A tyrosine flanked by a proline and an isoleucine marks one loop of the target, a flagellar basal body FlgE domain-containing protein from Colwelliaceae. Its partner here is a 68-residue minibinder. All structures and binding effects below come from computation, and none has been checked by experiment.

Target: MKKPLLVLSALIALTACNDSSSDVKEEVQETQEITVSLETNKVQLQFNLPASSEVLNTEEISLDDPLTYNASVSTYICEPSGEQALLHIYFLKREPQKWDVYYSLDDDLLDIDGGVIGGTGQNKATLEFDELGNFVRQVPYILNTTELQYPEKNYSIEFDFYSDSTTNLDENFTAKNLDSNGC

Starting binder: QYYFPVSKNLPPEIKSVTEEQLIEAFRKFGFEVKDDGIVVLKDKDELRDFNSKMDEIYEELKEIAKKN

Backbone model:
């Protein structure tokens, strides 16, 4: 009687690294160590925040109103699925030597663990500088978002202004480093 | 868990503080610090506690720096 199922085994050729000398050049590629997690959990930041910037009286930042802050930048971060989201960072000069920093993800302000020294906001950090424009500290000392909700795996992001010092010099606004991990 | 060296983020006012003095200060405020100078925080609650106490720790470190 009739038979049979043909079972086709797909041969997955493990390509050992090949170097072809034809005009199709295949690069030898070593397998890199795969990270356990895909999400961004650290962003390293270095800027010059101009000392000549106007001190603003903003009580509450409005992400839709650029008159409420001095500068903004954006970068992509990776969510736990490996998809990208757009992180915005906003700088608001409060005093000659103090800047507030706000973060948004897809138009939502992020809350920060630890709050702000002397402030009432849970959604900002503060950067302090000396009279020469040198970085003194970030507040909070360990600057993390609160837990970001994501299906099946929540995450949080640490922001770090210490790895390369941000400055408050009488120069243009400059994004010297805005480096996120993940993906 | 969170791991960072006690020397993380030292402002100029306390640069003269030794690693041993940093370890003792953080331990005095109740934080786990390994002998190699690594602070260990178990979860977000300990991170918040650490941040909330950092002003007091910083003031103690400044007093220590004045004596060095």
């Amino acid at each position: 009687m009739k038979k049979p199922l043909l079972v086709l085994s797909a041969l997955i050729a493990l390509t050992a690294c090949n170097d072809s000398s034809s005009d199709v050049k295949e690069e030898v590629q070593e397998t890199q160590e795969i990270t356990v997690s895909l999400e961004t959990n650290k962003v390293q930041l270095q800027f010059n925040l101009p000392a000549s910037s106007e001190v603003l009286n903003t009580e509450e930042i409005s992400l839709d109103d650029p008159l409420t802050y001095n500068a903004s930048v954006s970068t992509y971060i990776c969510e736990p699925s490996g998809e990208q989201a757009l992180l915005h960072i906003y700088f608001l000069k409060r005093e000659p030597q103090k800047w507030d920093v706000y973060y948004s993800l897809d138009d939502d302000l992020l809350d920060i663990d630890g709050g702000v020294i002397g402030g009432t906001g849970q959604n900002k950090a503060t950067l302090e500088f000396d009279e020469l424009g040198n970085f003194v500290r970030q507040v909070p000392y360990i600057l993390n978002t609160t837990e970001l909700q994501y299906p099946e795996k929540n995450y949080s992001i640490e922001f770090d202004f210490y790895s390369d010092s941000t400055t408050n010099l009488d120069e243009n606004f400059t994004a010297k480093n805005l480096d996120s991990n993940g993906c | 868990q969170y791991y960072f060296p006690v020397s993380k983020n030292l402002p100029p006012e306390i640069k003269s503080v030794t690693e041993e003095q940093l370890i003792e200060a953080f331990r005095k405020f109740g934080f786990e610090v390994k002998d190699d100078g690594i602070v260990v925080l178990k979860d977000k609650d300990e991170l918040r506690d650490f941040n909330s106490k950092m002003d007091e720790i910083y003031e103690e470190l400044k007093e220590i720096a004045k004596k060095n």

Each trial mutates the parent, the best design so far. Mutations always refer to the binder.

## Trial 1: K8H/R48N

K8H in helix 1 and R48N in helix 3 each remove a positive charge. The starting binder has no reliable placement on the target, so neither old residue has known partners. The pair is expected to hurt. The variant also fails to settle, leaving no contacts to explain why.

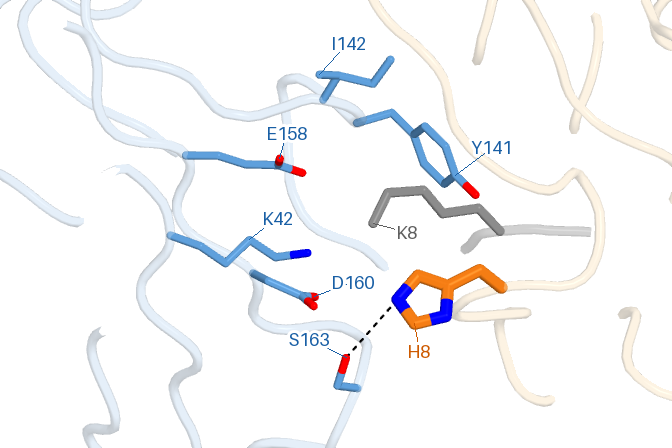
K8H near target Y141, I142, E158 and S163, with the old side chain gray, the new one orange and target residues blue. Throughout, dashed lines are the polar contacts of just the one model drawn; some don't hold up in repeat predictions, and the text doesn't count them.

## Trial 2: N9D/F50W

N9D adds a negative charge to helix 1, and F50W enlarges a ring in helix 3; neither position has defined contacts. Binding is predicted to diminish. The placement remains uncertain, as does the cause.

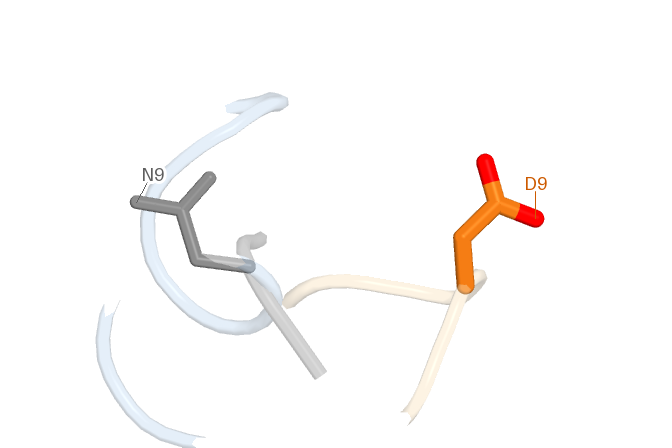
N9D, with the old binder laid onto the new pose and no target residue close enough to draw.

## Trial 3: N51Y/D55S

In helix 3, still without assignable partners, N51Y trades an amide for an aromatic ring and D55S removes a charge. The modelled interface deteriorates. No dependable binding mode emerges to suggest a reason.

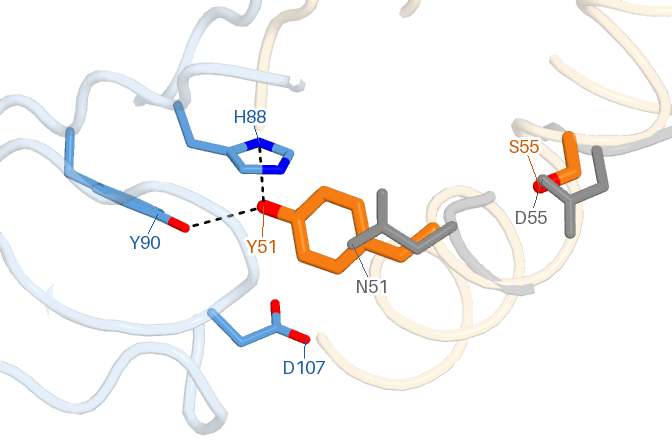
N51Y/D55S near target H88, Y90 and D107, with the old binder laid onto the new pose.

## Trial 4: K44L/M54H

K44L and M54H make one helix 3 position nonpolar and another more polar, again with no established contacts to lose. Predicted binding is about unchanged, and the parent stays. The variant does find a placement, with L44 against target D113 and H54 against target Y141. Leucine cannot pair with aspartate's charge, which may limit the benefit.

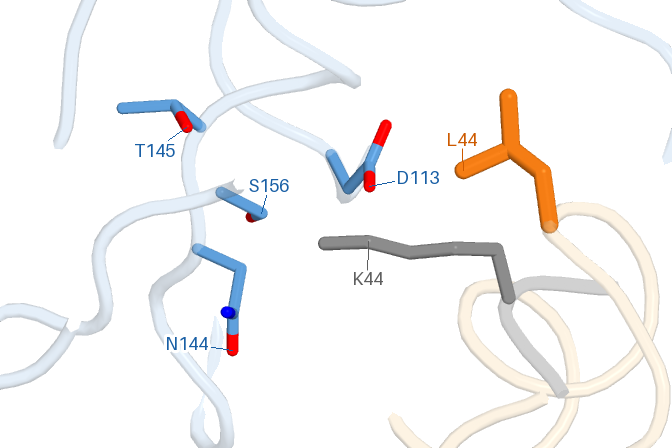
K44L beside target D113, N144, T145 and S156.

## Trial 5: F4Y/L10G

F4Y adds a hydroxyl to a ring in strand 1, and L10G removes a side chain from helix 1. Neither old residue has a trustworthy position on the target. The modelled interface improves, and this variant becomes the parent.

Y4 rests against target I142 and Y162, while G10 makes no lasting contact. An aromatic ring suits those aliphatic and aromatic neighbours, but phenylalanine offers one too. The hydroxyl or the added flexibility at position 10 could be responsible.

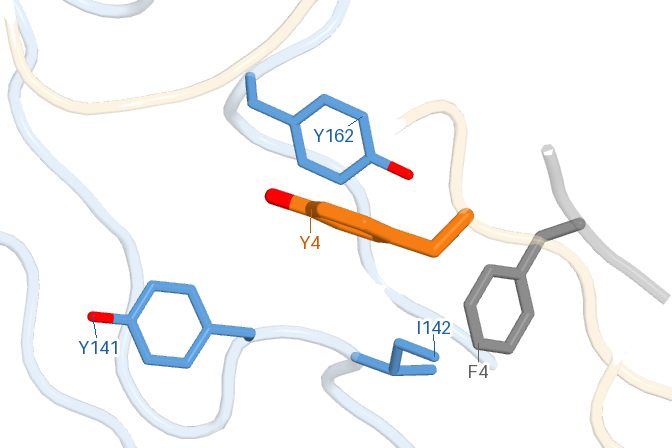
F4Y with target Y141, I142 and Y162.

## Trial 6: S7T/L47A

S7T adds a methyl group in helix 1, where serine has no steady partner. L47A shortens a helix 3 side chain that lies against target I142. Together they are predicted to boost binding greatly, and both are carried forward.

T7 gains no partner, and A47 still touches I142. Binder Y2 now meets target I142 and N144, hydrogen bonding to the latter. Binder K44 gives up a salt bridge to target D113 and a hydrogen bond to the T145 backbone, and binder N51 leaves target P140. Alanine may let the binder reseat around I142, although T7 could contribute indirectly.

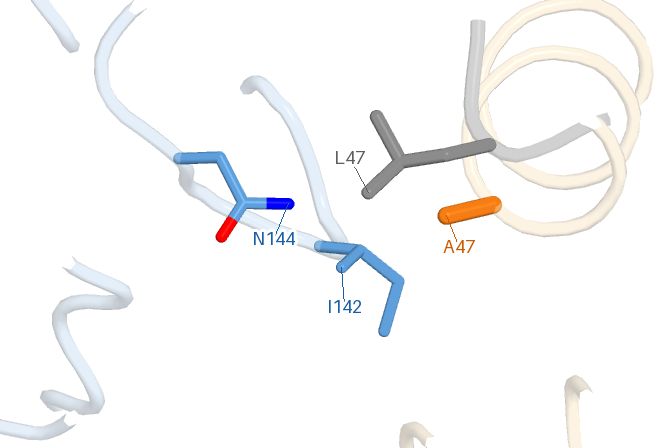
L47A with target I142 and N144.

## Trial 7: P12A/F50L

P12A replaces a helix 1 proline that grazes target V136. F50L removes a helix 3 ring lying against target Y141 and I142. The modelled interface deteriorates sharply, and the binder loses its defined placement. Leucine may cover those side chains less well than a broad ring, though losing proline's rigidity could also matter.

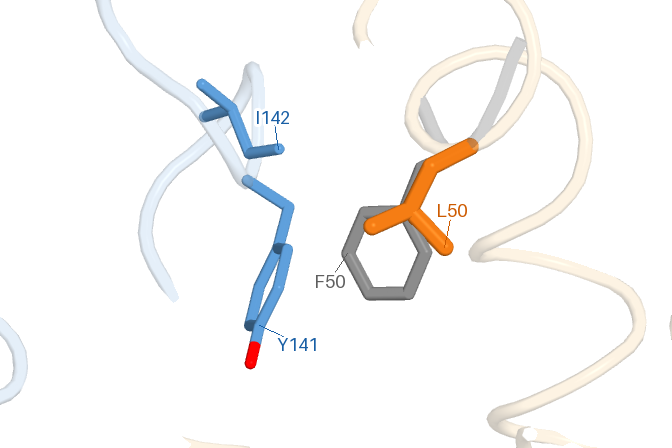
F50L with target Y141 and I142.

## Trial 8: P5G/L41F

P5G removes a strand 1 proline resting on target Y162, while L41F enlarges a strand 2 residue touching target I142. This is expected to hurt badly. No reliable pose survives. Glycine offers tyrosine little surface and loosens the strand, and phenylalanine may crowd I142; either could explain the loss.

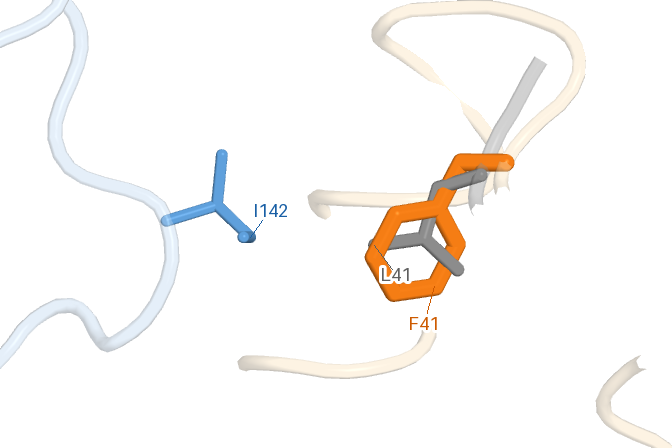
L41F beside target I142, with the variant laid onto the earlier design's pose.

## Trial 9: K44A/R48H

Both mutations lie in helix 3. K44A removes a lysine hydrogen bonded to target S156, and R48H replaces an arginine salt-bridged to target D113. Predicted binding diminishes steeply.

A44 has no persistent contact. H48 hydrogen bonds to D113 and touches target G115 and I117, but the salt bridge is gone. Histidine is short and mostly neutral, so these contacts probably cannot make up for losing the long, charged side chains.

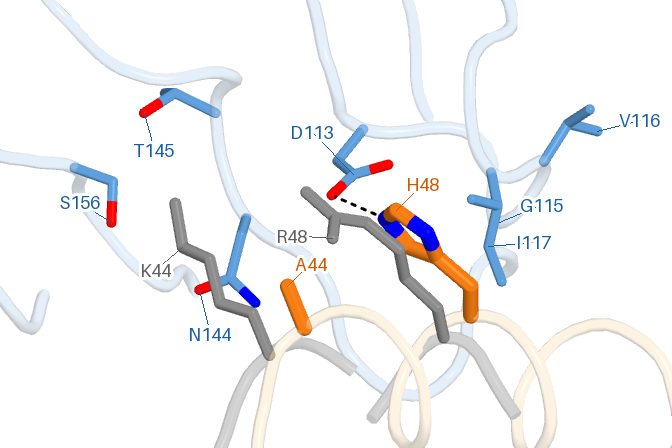
R48H/K44A with target D113, G115, I117 and S156.

## Trial 10: G10F/D55M

G10F adds a ring in helix 1, where glycine forms a backbone-to-backbone hydrogen bond with target V136. D55M replaces a helix 3 aspartate hydrogen bonded to target Y141. The pair is expected to hurt severely. The binder no longer settles in place. Methionine is a poor substitute for a carboxylate as a hydrogen bond partner, but the ring at position 10 may share the blame.

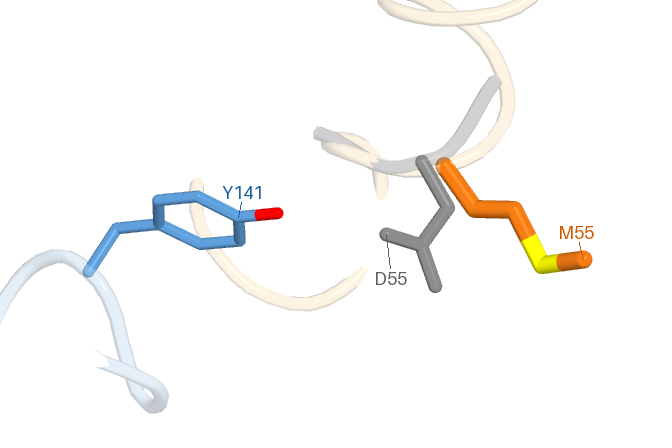
D55M beside target Y141, with the variant laid onto the earlier design's pose.

## Trial 11: Y2I/M54Y

Y2I removes a strand 1 tyrosine that contacts target I142, N144 and E158 and hydrogen bonds to N144. M54Y replaces a helix 3 methionine lying against target Y141. The modelled interface deteriorates greatly, leaving no credible placement. Isoleucine lacks tyrosine's reach and hydroxyl, and a rigid ring at 54 may fit less easily than methionine.

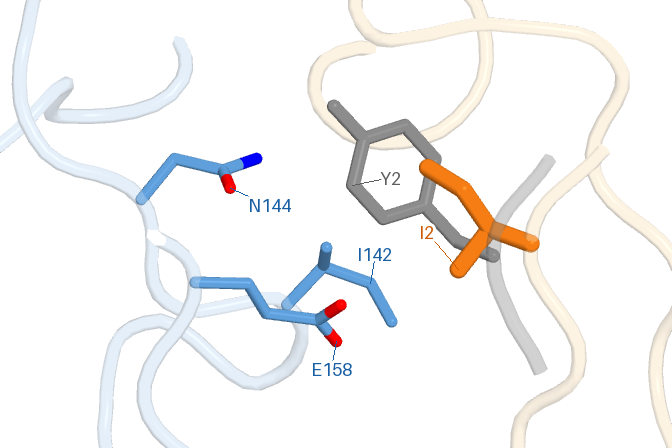
Y2I near target I142, N144 and E158, with the variant laid onto the earlier design's pose.

## Trial 12: D45A/F50L

In helix 3, D45A removes a charge with no steady target partner, and F50L again takes the ring away from target Y141 and I142. Binding is predicted to diminish drastically, and the pose becomes uncertain. Two different pairs containing F50L now behave alike, which points toward the lost ring without isolating it.

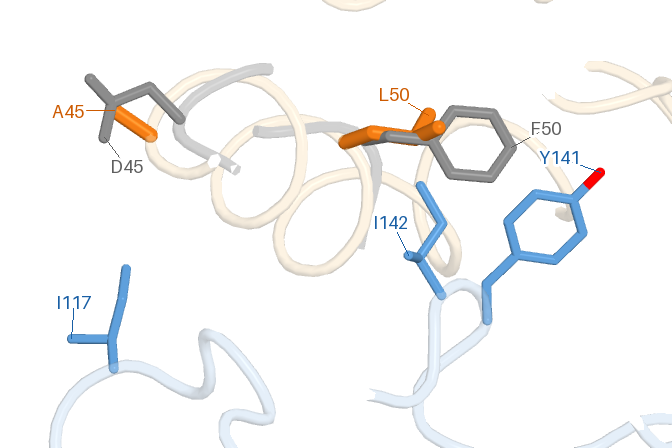
F50L/D45A with target I117, Y141 and I142.

## Trial 13: G10I/P11L

G10I and P11L put aliphatic side chains into helix 1. The glycine's backbone bonds to target V136, and the proline just brushes target V136 and R137. The changes are expected to help, and the variant becomes the parent.

Neither new residue keeps a steady target contact, but binder E13 gains a salt bridge to target R137. Replacing glycine and proline may reshape this stretch so that the opposite charges meet. Evidently position 10 need not stay small.

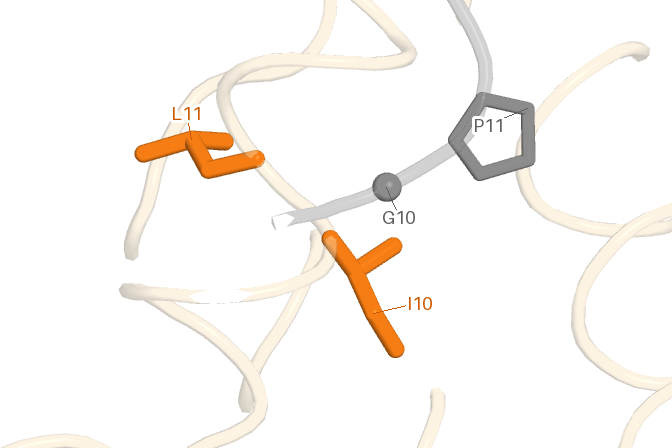
P11L/G10I, with the old binder laid onto the new pose and no target residue close enough to draw.

## Trial 14: K44L/N51Q

In helix 3, K44L removes the lysine bonded to target S156. N51Q lengthens an amide that hydrogen bonds to the backbone of target Y141 and I142. A large drop in binding is predicted.

L44 touches target N144. Q51 lies against target P140 and Y141, keeping the backbone bond to Y141 but not to I142, and binder F50 also loses I142. The longer amide may push the helix out of register, while leucine cannot replace lysine's hydrogen bond.

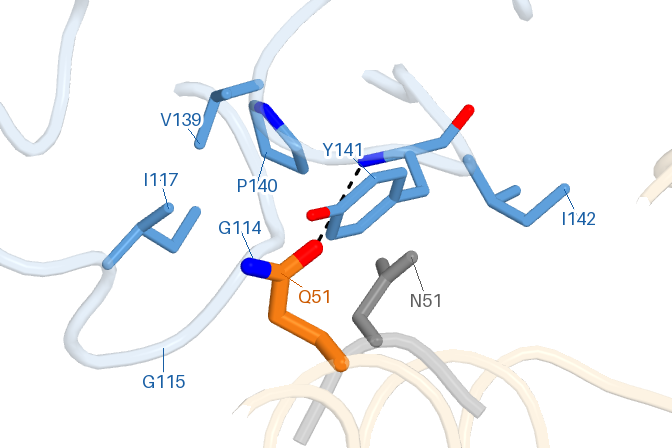
N51Q with target P140, Y141 and I142.

## Trial 15: N9D/R48K

N9D charges a helix 1 residue resting against target Y162. R48K replaces the helix 3 arginine that spans target D113, G115 and I117 and pairs with D113's charge. The modelled interface deteriorates substantially.

D9 leaves Y162, and K48 keeps the salt bridge but loses G115 and I117. The bridge from binder E13 to target R137 disappears, and binder K44 switches from target S156 to D113 and the T145 backbone. Arginine's broad guanidinium may supply packing that lysine cannot, and aspartate may suit an aromatic neighbour poorly.

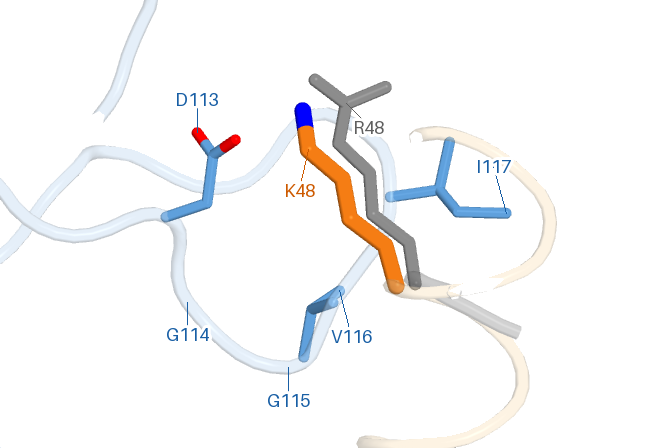
R48K with target D113, G115 and I117.

## Trial 16: K8Y/E13F

Helix 1 trades charges for rings. K8Y replaces a lysine hydrogen bonded to the backbone of target Y162 and S163, and E13F replaces the glutamate paired with target R137. These mutations are expected to hurt considerably. The binder has no dependable placement, plausibly because neither ring can reproduce the polar links.

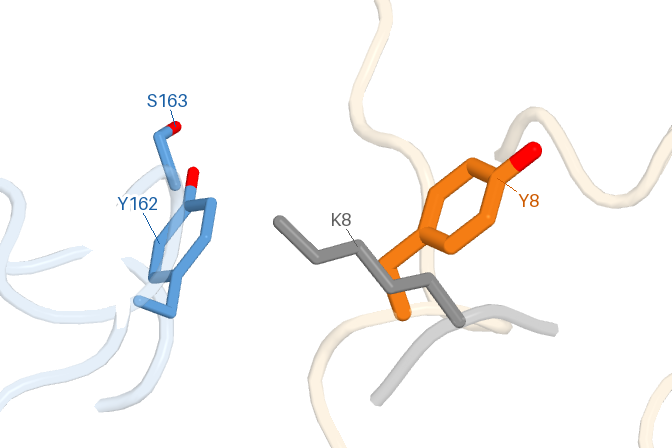
K8Y with target Y162 and S163.

## Trial 17: R48H/F50M

In helix 3, R48H alters the arginine on target D113, G115 and I117, and F50M alters the ring on target Y141 and I142. Predicted binding diminishes greatly, and the model cannot place the binder with confidence. Losing a salt bridge and a flat packing surface together probably undermines the helix's seating.

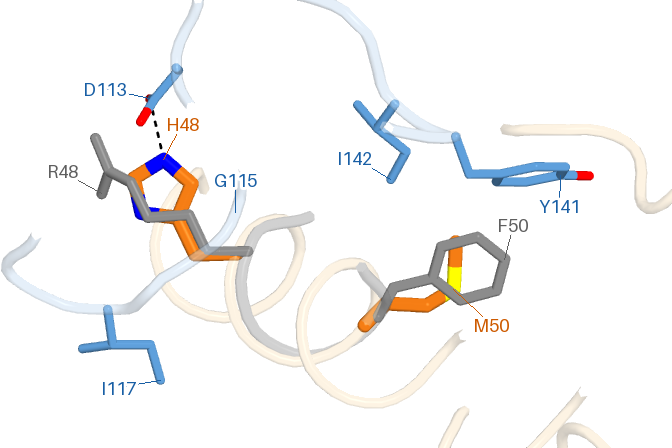
R48H/F50M with target D113, G115, I117, Y141 and I142.

## Trial 18: Y2F/R48W

Y2F removes the hydroxyl from the strand 1 tyrosine that bonds to target N144 and also touches I142 and E158. R48W replaces the helix 3 arginine on target D113, G115 and I117. The modelled interface deteriorates.

F2 keeps its neighbours but loses the hydrogen bond, and W48 touches only target G114. Binder K44 picks up target D113 and the T145 backbone, and binder N51 touches target P140. Lysine may partly cover for the missing arginine, while the retained ring at position 2 may limit the damage.

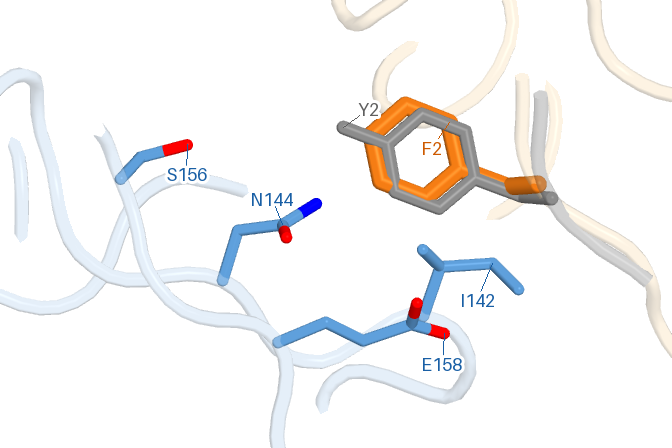
Y2F with target I142, N144, S156 and E158.

## What the target wants

The best design comes from trial 13. It carries F4Y, S7T, L10I, P11L and L47A, and is predicted to bind far better than the start, with a confidently modelled interface.

Final binder: QYYYPVTKNILPEIKSVTEEQLIEAFRKFGFEVKDDGIVVLKDKDEARDFNSKMDEIYEELKEIAKKN

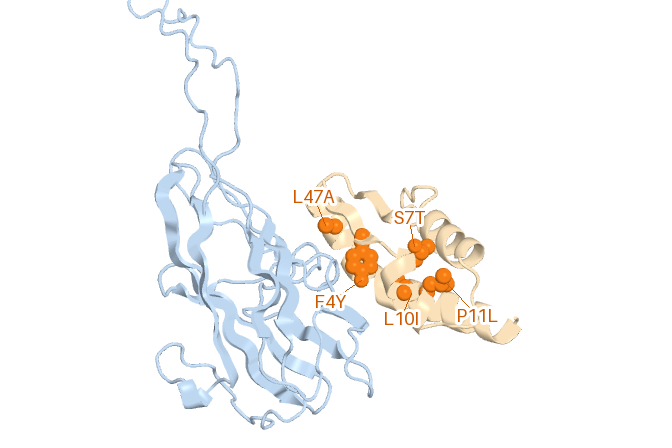
The final complex, with the target pale blue, the binder pale orange and side chains that differ from the start as orange spheres.

The predictions favor nonpolar and aromatic cover for target Y141 and I142. Binder Y4 and F50 touch both, M54 and Y58 meet Y141, and Y2, L41 and the small A47 surround I142. Target Y162 forms a neighbouring patch, contacted by binder Y4, P5 and N9 and hydrogen bonded to the backbone of Y3.

Around this core, the models favor polar groups of the right length. On the binder, that means tyrosine at 2 for target N144, asparagine at 51 for the Y141 and I142 backbone, and lysines at 8 and 44 for the Y162 and S163 backbone and for S156. Binder R48 and E13 complement the charges of target D113 and R137.

The predictions argue against replacing F50 or R48, even conservatively, and against lengthening N51, putting aspartate at 9 or exchanging these polar partners for hydrophobic residues. Because every mutation comes in a pair, each preference remains an inference, best supported where it recurs, as at positions 48 and 50.